The target is an HTH gntR-type domain-containing protein from Eubacteriales.

Target sequence: MEYRTVSIADQVFEKIERDILSGEYSHGEVLTENRLSEKHDVSRTPVREALRKLEQQHLIEMSTKGAVVKLFIS

Starting nanobody, numbered sequentially along its chain: QVQLVESGGGLAKPGGSLRLSCVATGTTGRIYLMGWYRQAPGKDRELVAEIYSTGSPYYADSVKGRFTISRDDAKNAVYLQMSDLKSEDTAVYYCNIRLRLRGSGDSYVIEYWGQGTRVTVSS

Predicted structure:
Amino acid sequence: MEYRTVSIADQVFEKIERDILSGEYSHGEVLTENRLSEKHDVSRTPVREALRKLEQQHLIEMSTKGAVVKLFIS
Amino acid sequence: QVQLVESGGGLAKPGGSLRLSCVATGTTGRIYLMGWYRQAPGKDRELVAEIYSTGSPYYADSVKGRFTISRDDAKNAVYLQMSDLKSEDTAVYYCNIRLRLRGSGDSYVIEYWGQGTRVTVSS
């Protein structure tokens, strides 16, 4: 049986990135840690790590209200 | 040992239906994430649909409204109801599961792949 170990933070990062690039999340939409934790059935720690990576990629901007989706691709 | 047994593939005409099944054995507890990927000749493997243990599904844009994923945790099974089949749905379909790695907290999962079931859609 073929298997591999996958980091939950990397999994969450990839799935949020997919949802942003596909338009599931709109520009300016606010993604909270609670919403993402519930959606992906994970704790807040891997969500925070995923959001940090998304901010480094300029797909979100962190605010006091949560992660704001920033899709400015022309 | 974890084993995945896929079934339900075959030949269909455009507009037809097929139902894929995958049963996992050798697991403990509820399976965190179950899903289906597909790979057509000469293409990369792509996610088709997946479903969390909470029942929350995801679908690729190319199959939204045509395919439905579901799971039966009592049987450790995941299903893909495929409707309105198109020639571009022709591929080998792979069952995929992710199990929480015991003792890693909320840090890692272990991913397993089935051997695949072939779906051919042709006139």
């Amino acid at each position: 049986m073929e298997y591999r170990t996958v980091s939950i933070a990397d999994q969450v990062f990839e799935k949020i990135e997919r949802d942003i690039l596909s338009g599931e999340y709109s520009h300016g939409e606010v993604l909270t840690e609670n919403r993402l934790s519930e959606k992906h059935d994970v704790s807040r720690t891997p969500v925070r790590e995923a959001l940090r990576k998304l901010e480094q990629q300029h797909l979100i901007e962190m605010s006091t209200k949560g992660a704001v989706v920033k899709l400015f691709i022309s | 040992q974890v084993q995945l047994v896929e079934s339900g593939g075959g030949l269909a005409k455009p507009g037809g239906s097929l139902r894929l099944s995958c049963v996992a054995t050798g697991t403990t507890g509820r399976i965190y994430l179950m899903g289906w990927y597909r790979q057509a000749p000469g293409k990369d493997r792509e996610l088709v649909a997946e479903i969390y243990s909470t029942g929350s599904p995801y679908y690729a844009d190319s199959v939204k409204g045509r395919f439905t994923i579901s799971r039966d945790d009592a049987k450790n099974a995941v299903y893909l109801q495929m409707s309105d089949l198109k020639s571009e749905d022709t591929a080998v379909y792979y069952c995929n599961i992710r199990l929480r790695l015991r003792g890693s907290g909320d840090s890692y999962v272990i991913e397993y792949w089935g051997q695949g079931t072939r779906v051919t859609v042709s006139s």

All structures and binding effects here are computed from modelled interfaces, not measured.

## Leucine at 100

What happens when R100L puts leucine into the binder's CDR3? Predicted binding is far weaker. The arginine forms a salt bridge with the target's D41 and hydrogen-bonds to its backbone. Leucine's side chain can do neither, which may be why this candidate finds no reliable placement on the target. The starting nanobody remains the working design.

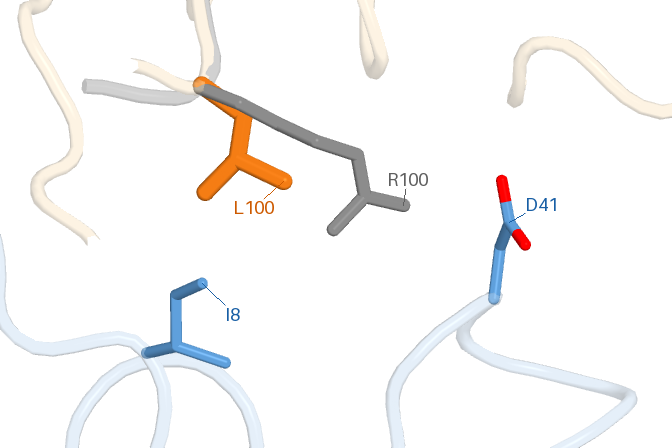
R100L laid onto the earlier pose, with the old side chain gray, the new one orange, and target residues I8 and D41 blue. These views use one predicted model apiece and draw its polar contacts as dashes; the discussion ignores those that don't recur across predictions.

## Glutamate at 109

How does a negative charge fare in CDR3, with V109E? It is predicted to be strongly deleterious. Valine pairs its backbone with the target's V6 and rests against V6 and I8. With glutamate, no convincing complex emerges, probably because burying a charge among these hydrocarbon side chains is costly. Valine stays.

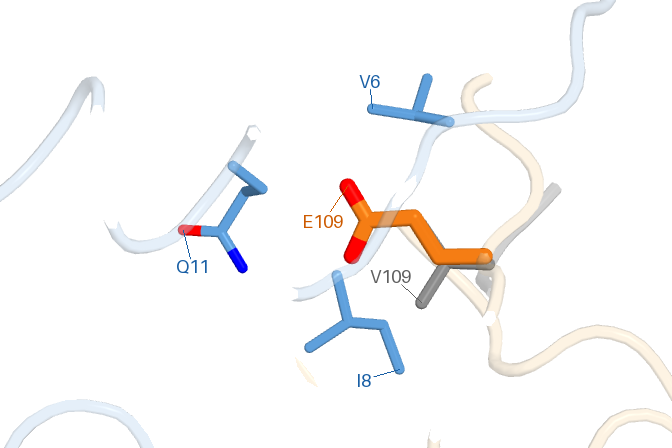
V109E beside target residues V6, I8 and Q11.

## Tyrosine at 50

And if E50Y trades an acid for an aromatic ring in CDR2? The candidate is predicted to bind much more weakly. Glutamate makes salt bridges with the target's K15 and R18, a positive patch on a helix. Tyrosine is bulkier and cannot balance that charge, a plausible reason why the binding mode becomes uncertain. The edit is dropped.

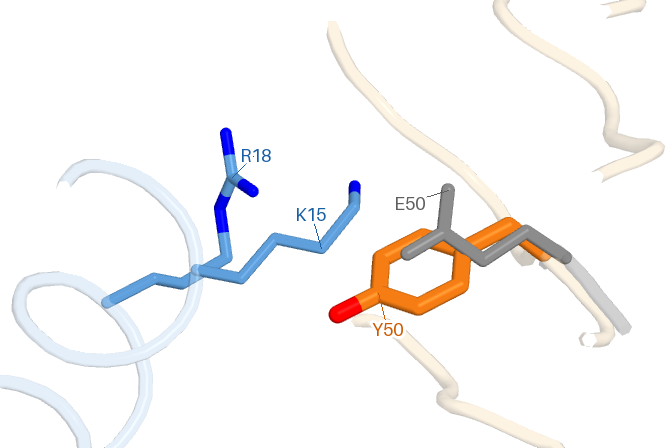
E50Y with the target's K15 and R18.

## Arginine at 108

What does Y108R do in CDR3? It is computed to be unfavorable, so tyrosine stays. The ring lies against the target's T5 and S7. Arginine touches these too, reaches target V6, and hydrogen-bonds to T5, so the contacts alone do not explain the loss. Perhaps a rigid ring suits this strand better than a flexible, charged chain.

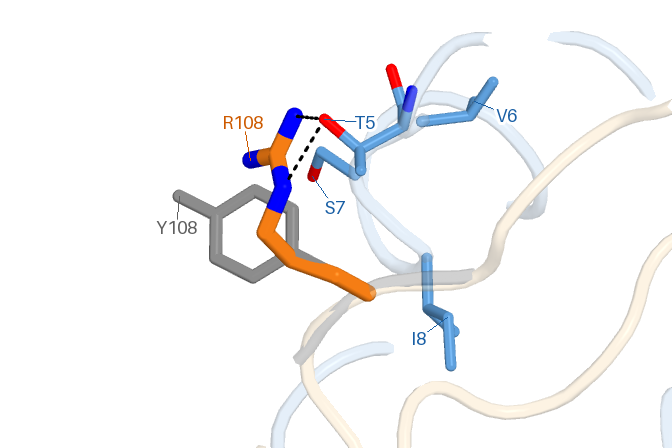
Y108R alongside target residues T5 to I8.

## Arginine at 52

Does the same exchange help or hurt in CDR2, as Y52R? It is predicted to destabilize the complex severely. Tyrosine both leans on the target's H40 and hydrogen-bonds to it, whereas the arginine candidate has no dependable pose. Added positive charge near target K15 may contribute. The working design is unchanged.

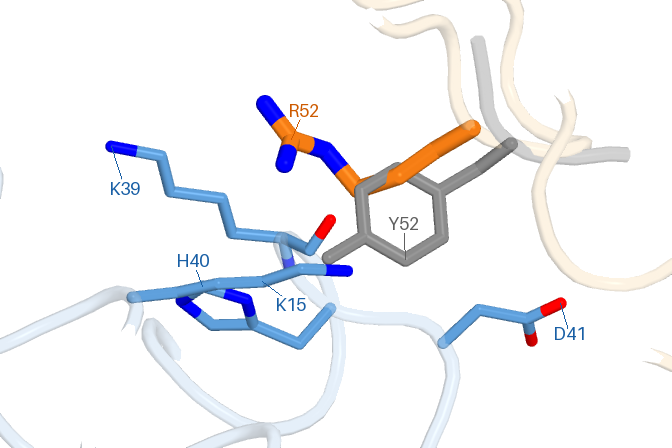
Y52R among target residues K15, K39, H40 and D41.

## Glycine at 106

Suppose D106G removes a CDR3 side chain altogether: what follows? Predicted binding is much weaker, and aspartate is retained. It sits against the target's V42 and S43 and hydrogen-bonds to the side chain and backbone of S43. Glycine offers no such grip and may loosen the loop, which could explain why the binder cannot be placed with confidence.

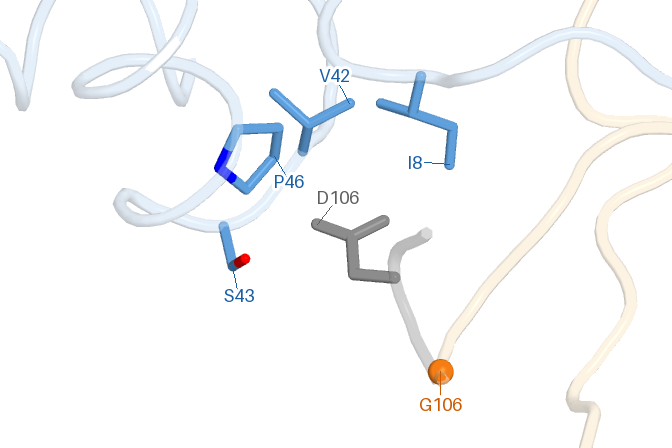
D106G laid onto the earlier pose, near target V42, S43 and P46.

## Asparagine at 111

What about E111N, a shorter, uncharged side chain in CDR3? This edit is computed to be highly unfavorable and is discarded. Glutamate engages the target's R4 through backbone pairing, packing and a salt bridge. Asparagine leaves the pose unresolved, possibly because it lacks both the reach and the charge.

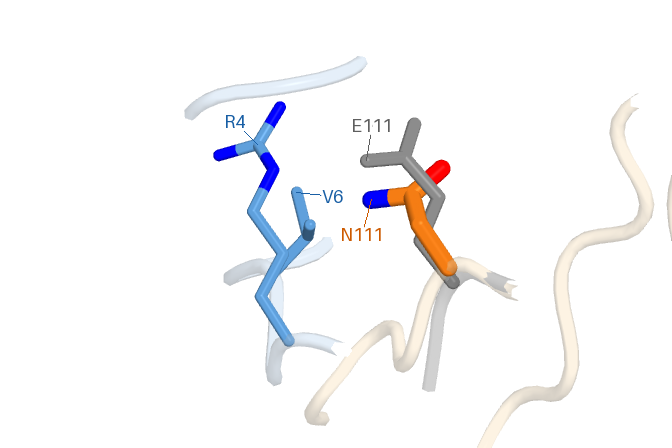
E111N overlaid on the earlier pose, with target R4 and V6.

## Leucine at 108

How does a nonpolar replacement, Y108L, perform in CDR3? It is predicted to be deleterious. Where tyrosine covers the target's T5 and S7, leucine only grazes V6, S7 and I8. The binder's D106 also loses its packing against target V42 and S43. Together with the arginine result, this suggests that the broad ring matters, and tyrosine is kept.

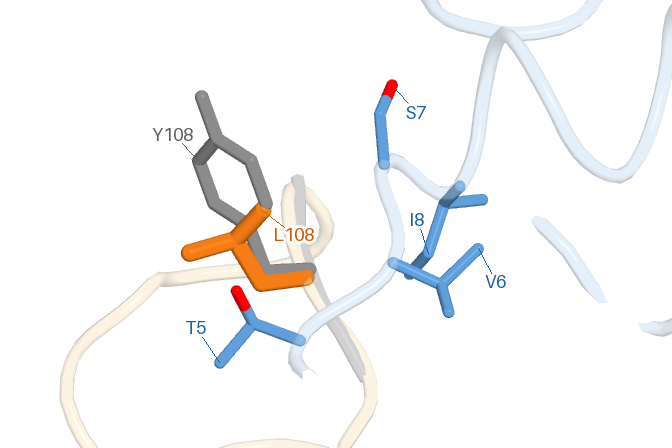
Y108L next to target residues T5 to I8.

## Leucine at 109

What difference does one extra carbon make in CDR3, with V109L? The edit is predicted to be about neutral. Leucine keeps the backbone bond to the target's V6, while its packing shifts from V6 and I8 to I8 and Q11.

Elsewhere, the binder's Y52 and R98 gain packing against target K15 and V6, respectively, but polar links from binder Y32, E50 and Y52 to target Q11, K15 and H40 disappear. These changes may roughly cancel. The working design keeps valine.

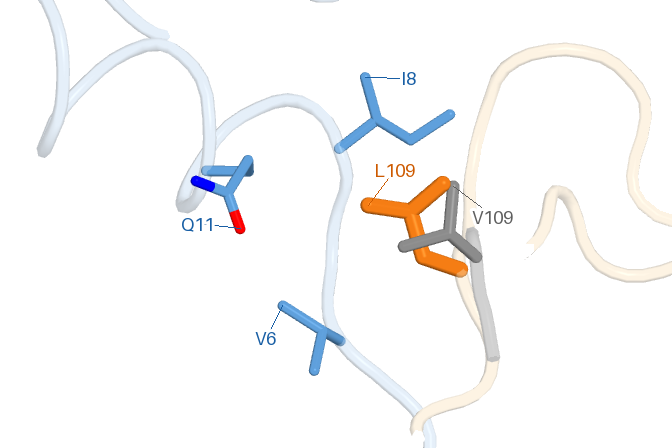
V109L with the target's V6, I8 and Q11.

## Methionine at 106

Where does D106M, a long nonpolar side chain in CDR3, leave the binder? It is predicted to bind far more weakly, with no trustworthy pose. Methionine supplies bulk but cannot reproduce aspartate's hydrogen bonds to the target's S43. Since glycine also fares badly, those bonds seem to be what counts. Aspartate stays.

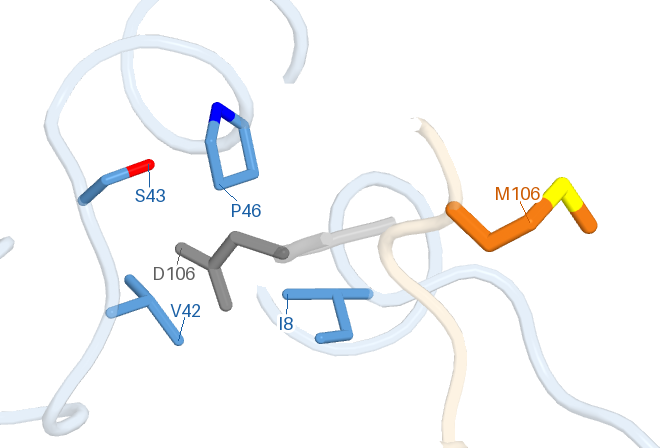
D106M laid onto the earlier pose, near target V42, S43 and P46.

## Lysine at 109

How does the sign of the charge matter, if CDR3 receives V109K? Lysine, too, is predicted to be strongly deleterious and is set aside. Valine's fit against the target's V6 and I8 gives way to an uncertain arrangement. With leucine tolerated and either charge penalized, this site appears to need a hydrophobic residue.

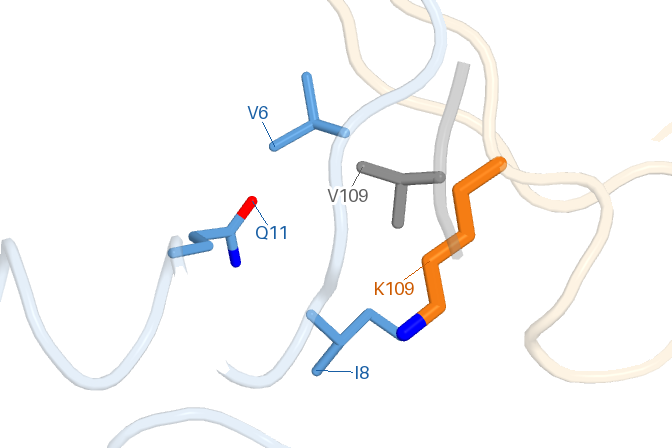
V109K overlaid on the earlier pose, with target V6, I8 and Q11.

## Tyrosine at 98

What comes of R98Y, near the start of CDR3? Predicted binding is weaker, so arginine remains. Although it lies close to the like charges of the target's R4 and K15, it hydrogen-bonds to Q11 and presses against it. Tyrosine keeps only the packing. Binder R100 also loses its salt bridge to target D41, and binder D106 its packing with target V42. These losses seem to outweigh any relief from repulsion.

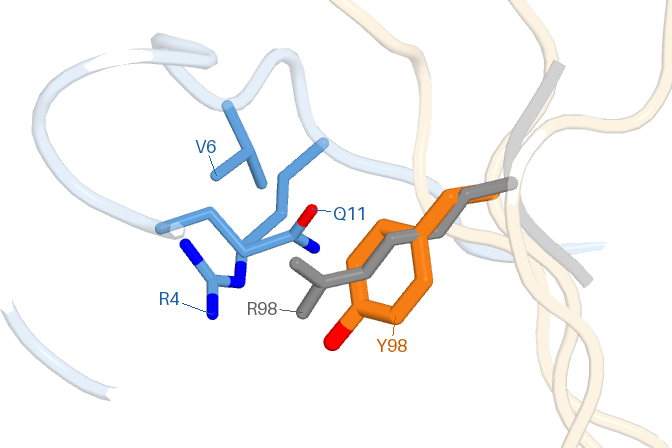
R98Y beside target residues R4, V6 and Q11.

## Aspartate at 58

What if Y58D replaces a CDR2 ring with a small acid? The edit is predicted to be beneficial. Tyrosine merely rests against the target's R18, whereas aspartate forms a salt bridge with it. That attraction presumably exceeds the cost of sitting near the target's negative D19. Y58D enters the working design.

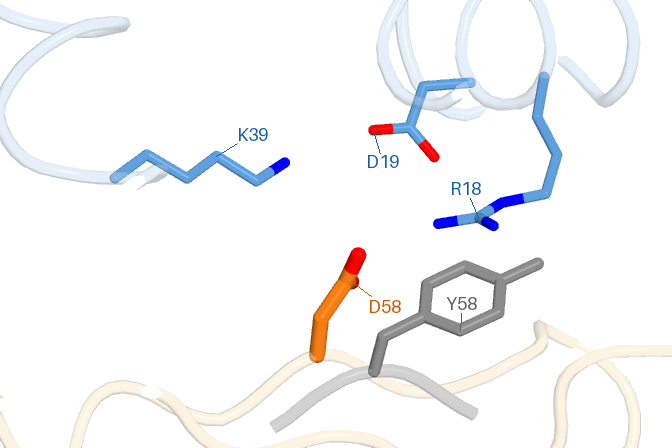
Y58D with the target's R18, D19 and K39.

## Aspartate at 107

With Y58D in place, how does S107D fare in CDR3? It is predicted to destabilize the complex and is not kept. Serine and aspartate make the same backbone hydrogen bond to the target's I8, so the contacts offer no explanation. An unpartnered charge beside the binder's own D106 is one possible cost.

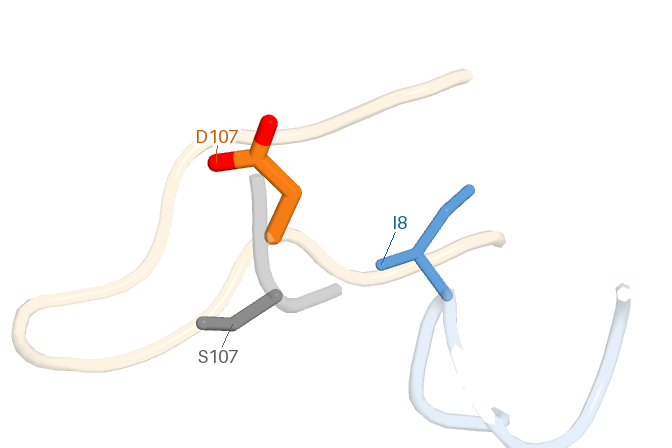
S107D next to target residue I8.

## Histidine at 110

What does I110H bring to CDR3? This candidate is predicted to bind more tightly. Isoleucine contacts the target's Y3, while histidine spans Y3 and T5, and the binder's Y112 gains packing against target E2. The flat, polar ring may cover this partly polar surface more fully. The working design now carries Y58D and I110H.

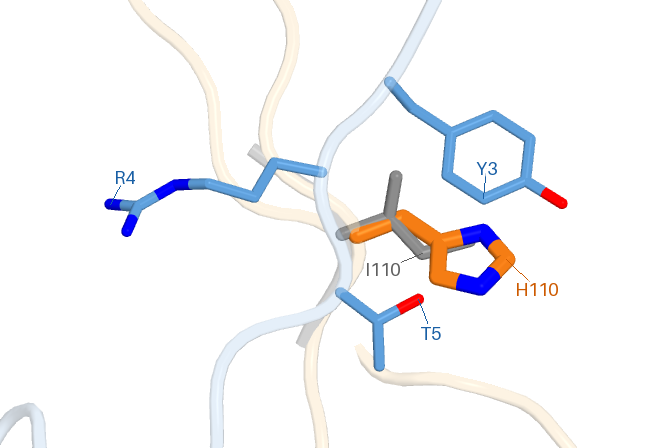
I110H alongside target residues Y3, R4 and T5.

## Threonine at 111

Threonine often suits strands, so what is the effect of E111T in CDR3? It is computed to be unfavorable. The backbone bond to the target's R4 survives, but the packing and salt bridge go. Binder R98 no longer sits near R4's like charge, which apparently does not compensate. As with asparagine, glutamate's length and charge seem to be missed, and glutamate stays.

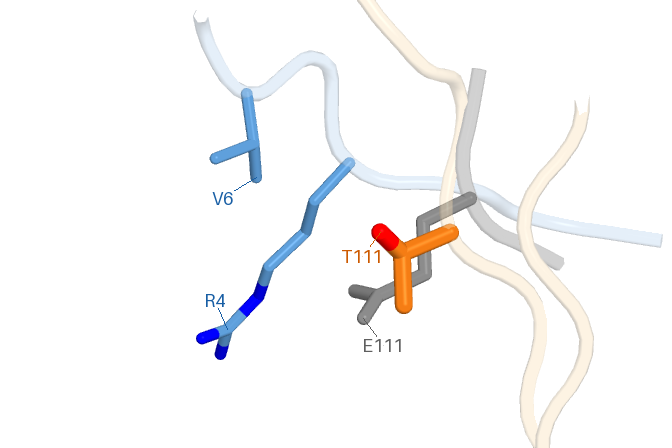
E111T with the target's R4 and V6.

## Glutamate at 98

What happens when R98E reverses a charge in CDR3? Predicted binding is essentially unchanged. Glutamate still hydrogen-bonds to the target's Q11 and avoids the repulsion from R4 and K15, but it gains no salt bridge and stops packing against Q11.

Binder Y32 loses its bond to target Q11, and binder E50 its bridge to target R18. Meanwhile, binder Y52 gains contact with target D41, and binder E111 shifts its packing from target R4 to V6. The trade looks even, and arginine is retained.

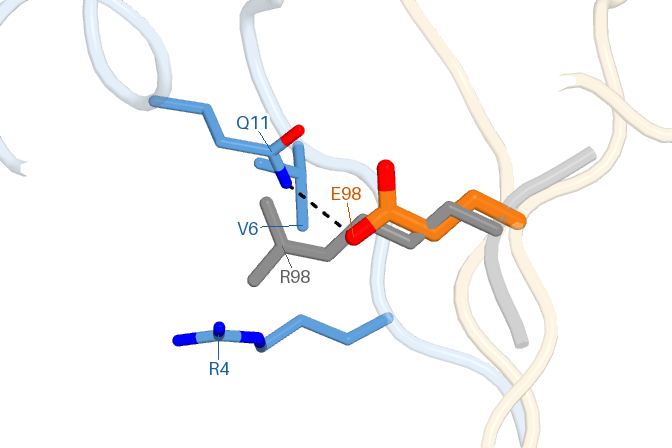
R98E near target residues R4, V6 and Q11.

## Serine at 33

How does CDR1 respond to the smaller side chain of L33S? The edit is predicted to be deleterious and is dropped. Leucine only brushes the target's Q11 and K15, and serine makes no lasting contact. Yet the neighboring binder residue Y32 loses its hold on target Q11, H40 and D41, which suggests that leucine helps position it. New packing by binder Y52 and D58 against target K15, and by binder E111 against target V6, does not appear to make up for this.

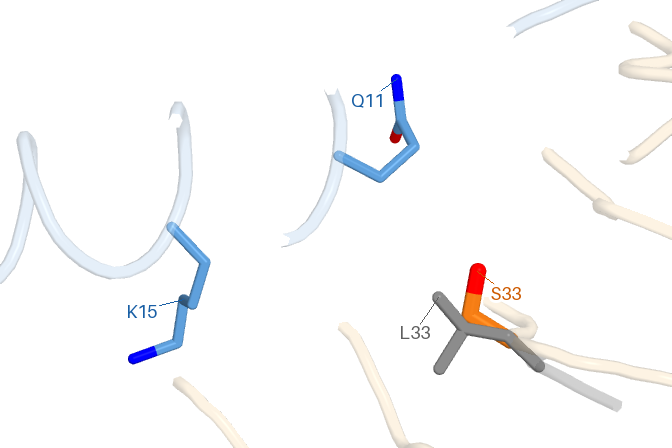
L33S with the target's Q11 and K15.

## Tryptophan at 98

What does the largest ring do in CDR3, with R98W? It is predicted to destabilize the complex greatly, so arginine stays. Tryptophan lies against the target's V6 and Q11 but lacks arginine's hydrogen bond to Q11, and binder R100 loses its salt bridge to target D41. Tyrosine shares these losses and the tolerated glutamate does not, so bulky rings here may disrupt that polar network.

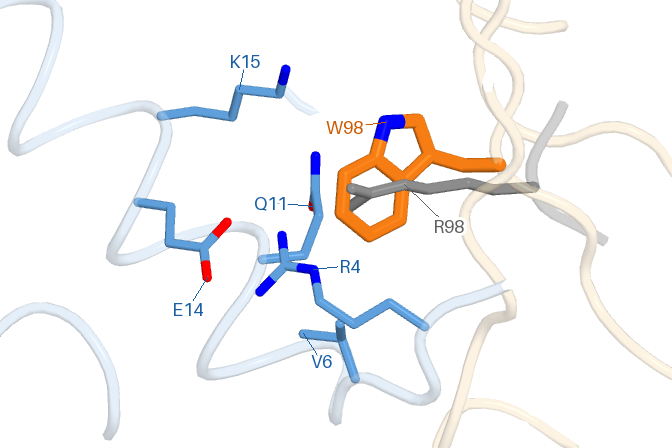
R98W among target residues R4, V6, Q11, E14 and K15.

## What the predictions favor

The best design overall carries Y58D and I110H. It is predicted to bind more tightly than the starting nanobody, with moderate confidence in its modelled interface.

Final sequence: QVQLVESGGGLAKPGGSLRLSCVATGTTGRIYLMGWYRQAPGKDRELVAEIYSTGSPDYADSVKGRFTISRDDAKNAVYLQMSDLKSEDTAVYYCNIRLRLRGSGDSYVHEYWGQGTRVTVSS

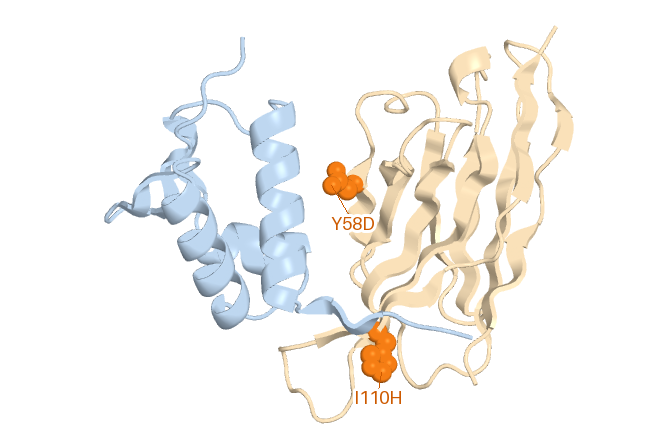
The final complex, with the target pale blue, the binder pale orange, and the side chains changed by Y58D and I110H as orange spheres.

Along the target's R4 to I8, the predictions favor a CDR3 that pairs backbone to backbone through binder positions 107, 109 and 111. They prefer serine over aspartate at 107, tyrosine at 108, a hydrophobic valine or leucine at 109, histidine at 110 to span target Y3 and T5, and glutamate at 111 to meet target R4.

Facing the target's K15 and R18, they favor acids at binder positions 50 and 58. Around target H40 to S43, they favor keeping the binder's hydrogen-bonding Y52, R100 and D106, with L33 apparently supporting Y32.

On the binder, the predictions disfavor charge at 109, arginine at 52 or 108, and removing the charged side chains at 50, 100, 106 or 111. They also disfavor aromatic rings at 98, where a flexible polar side chain that hydrogen-bonds to target Q11 fares better with either charge.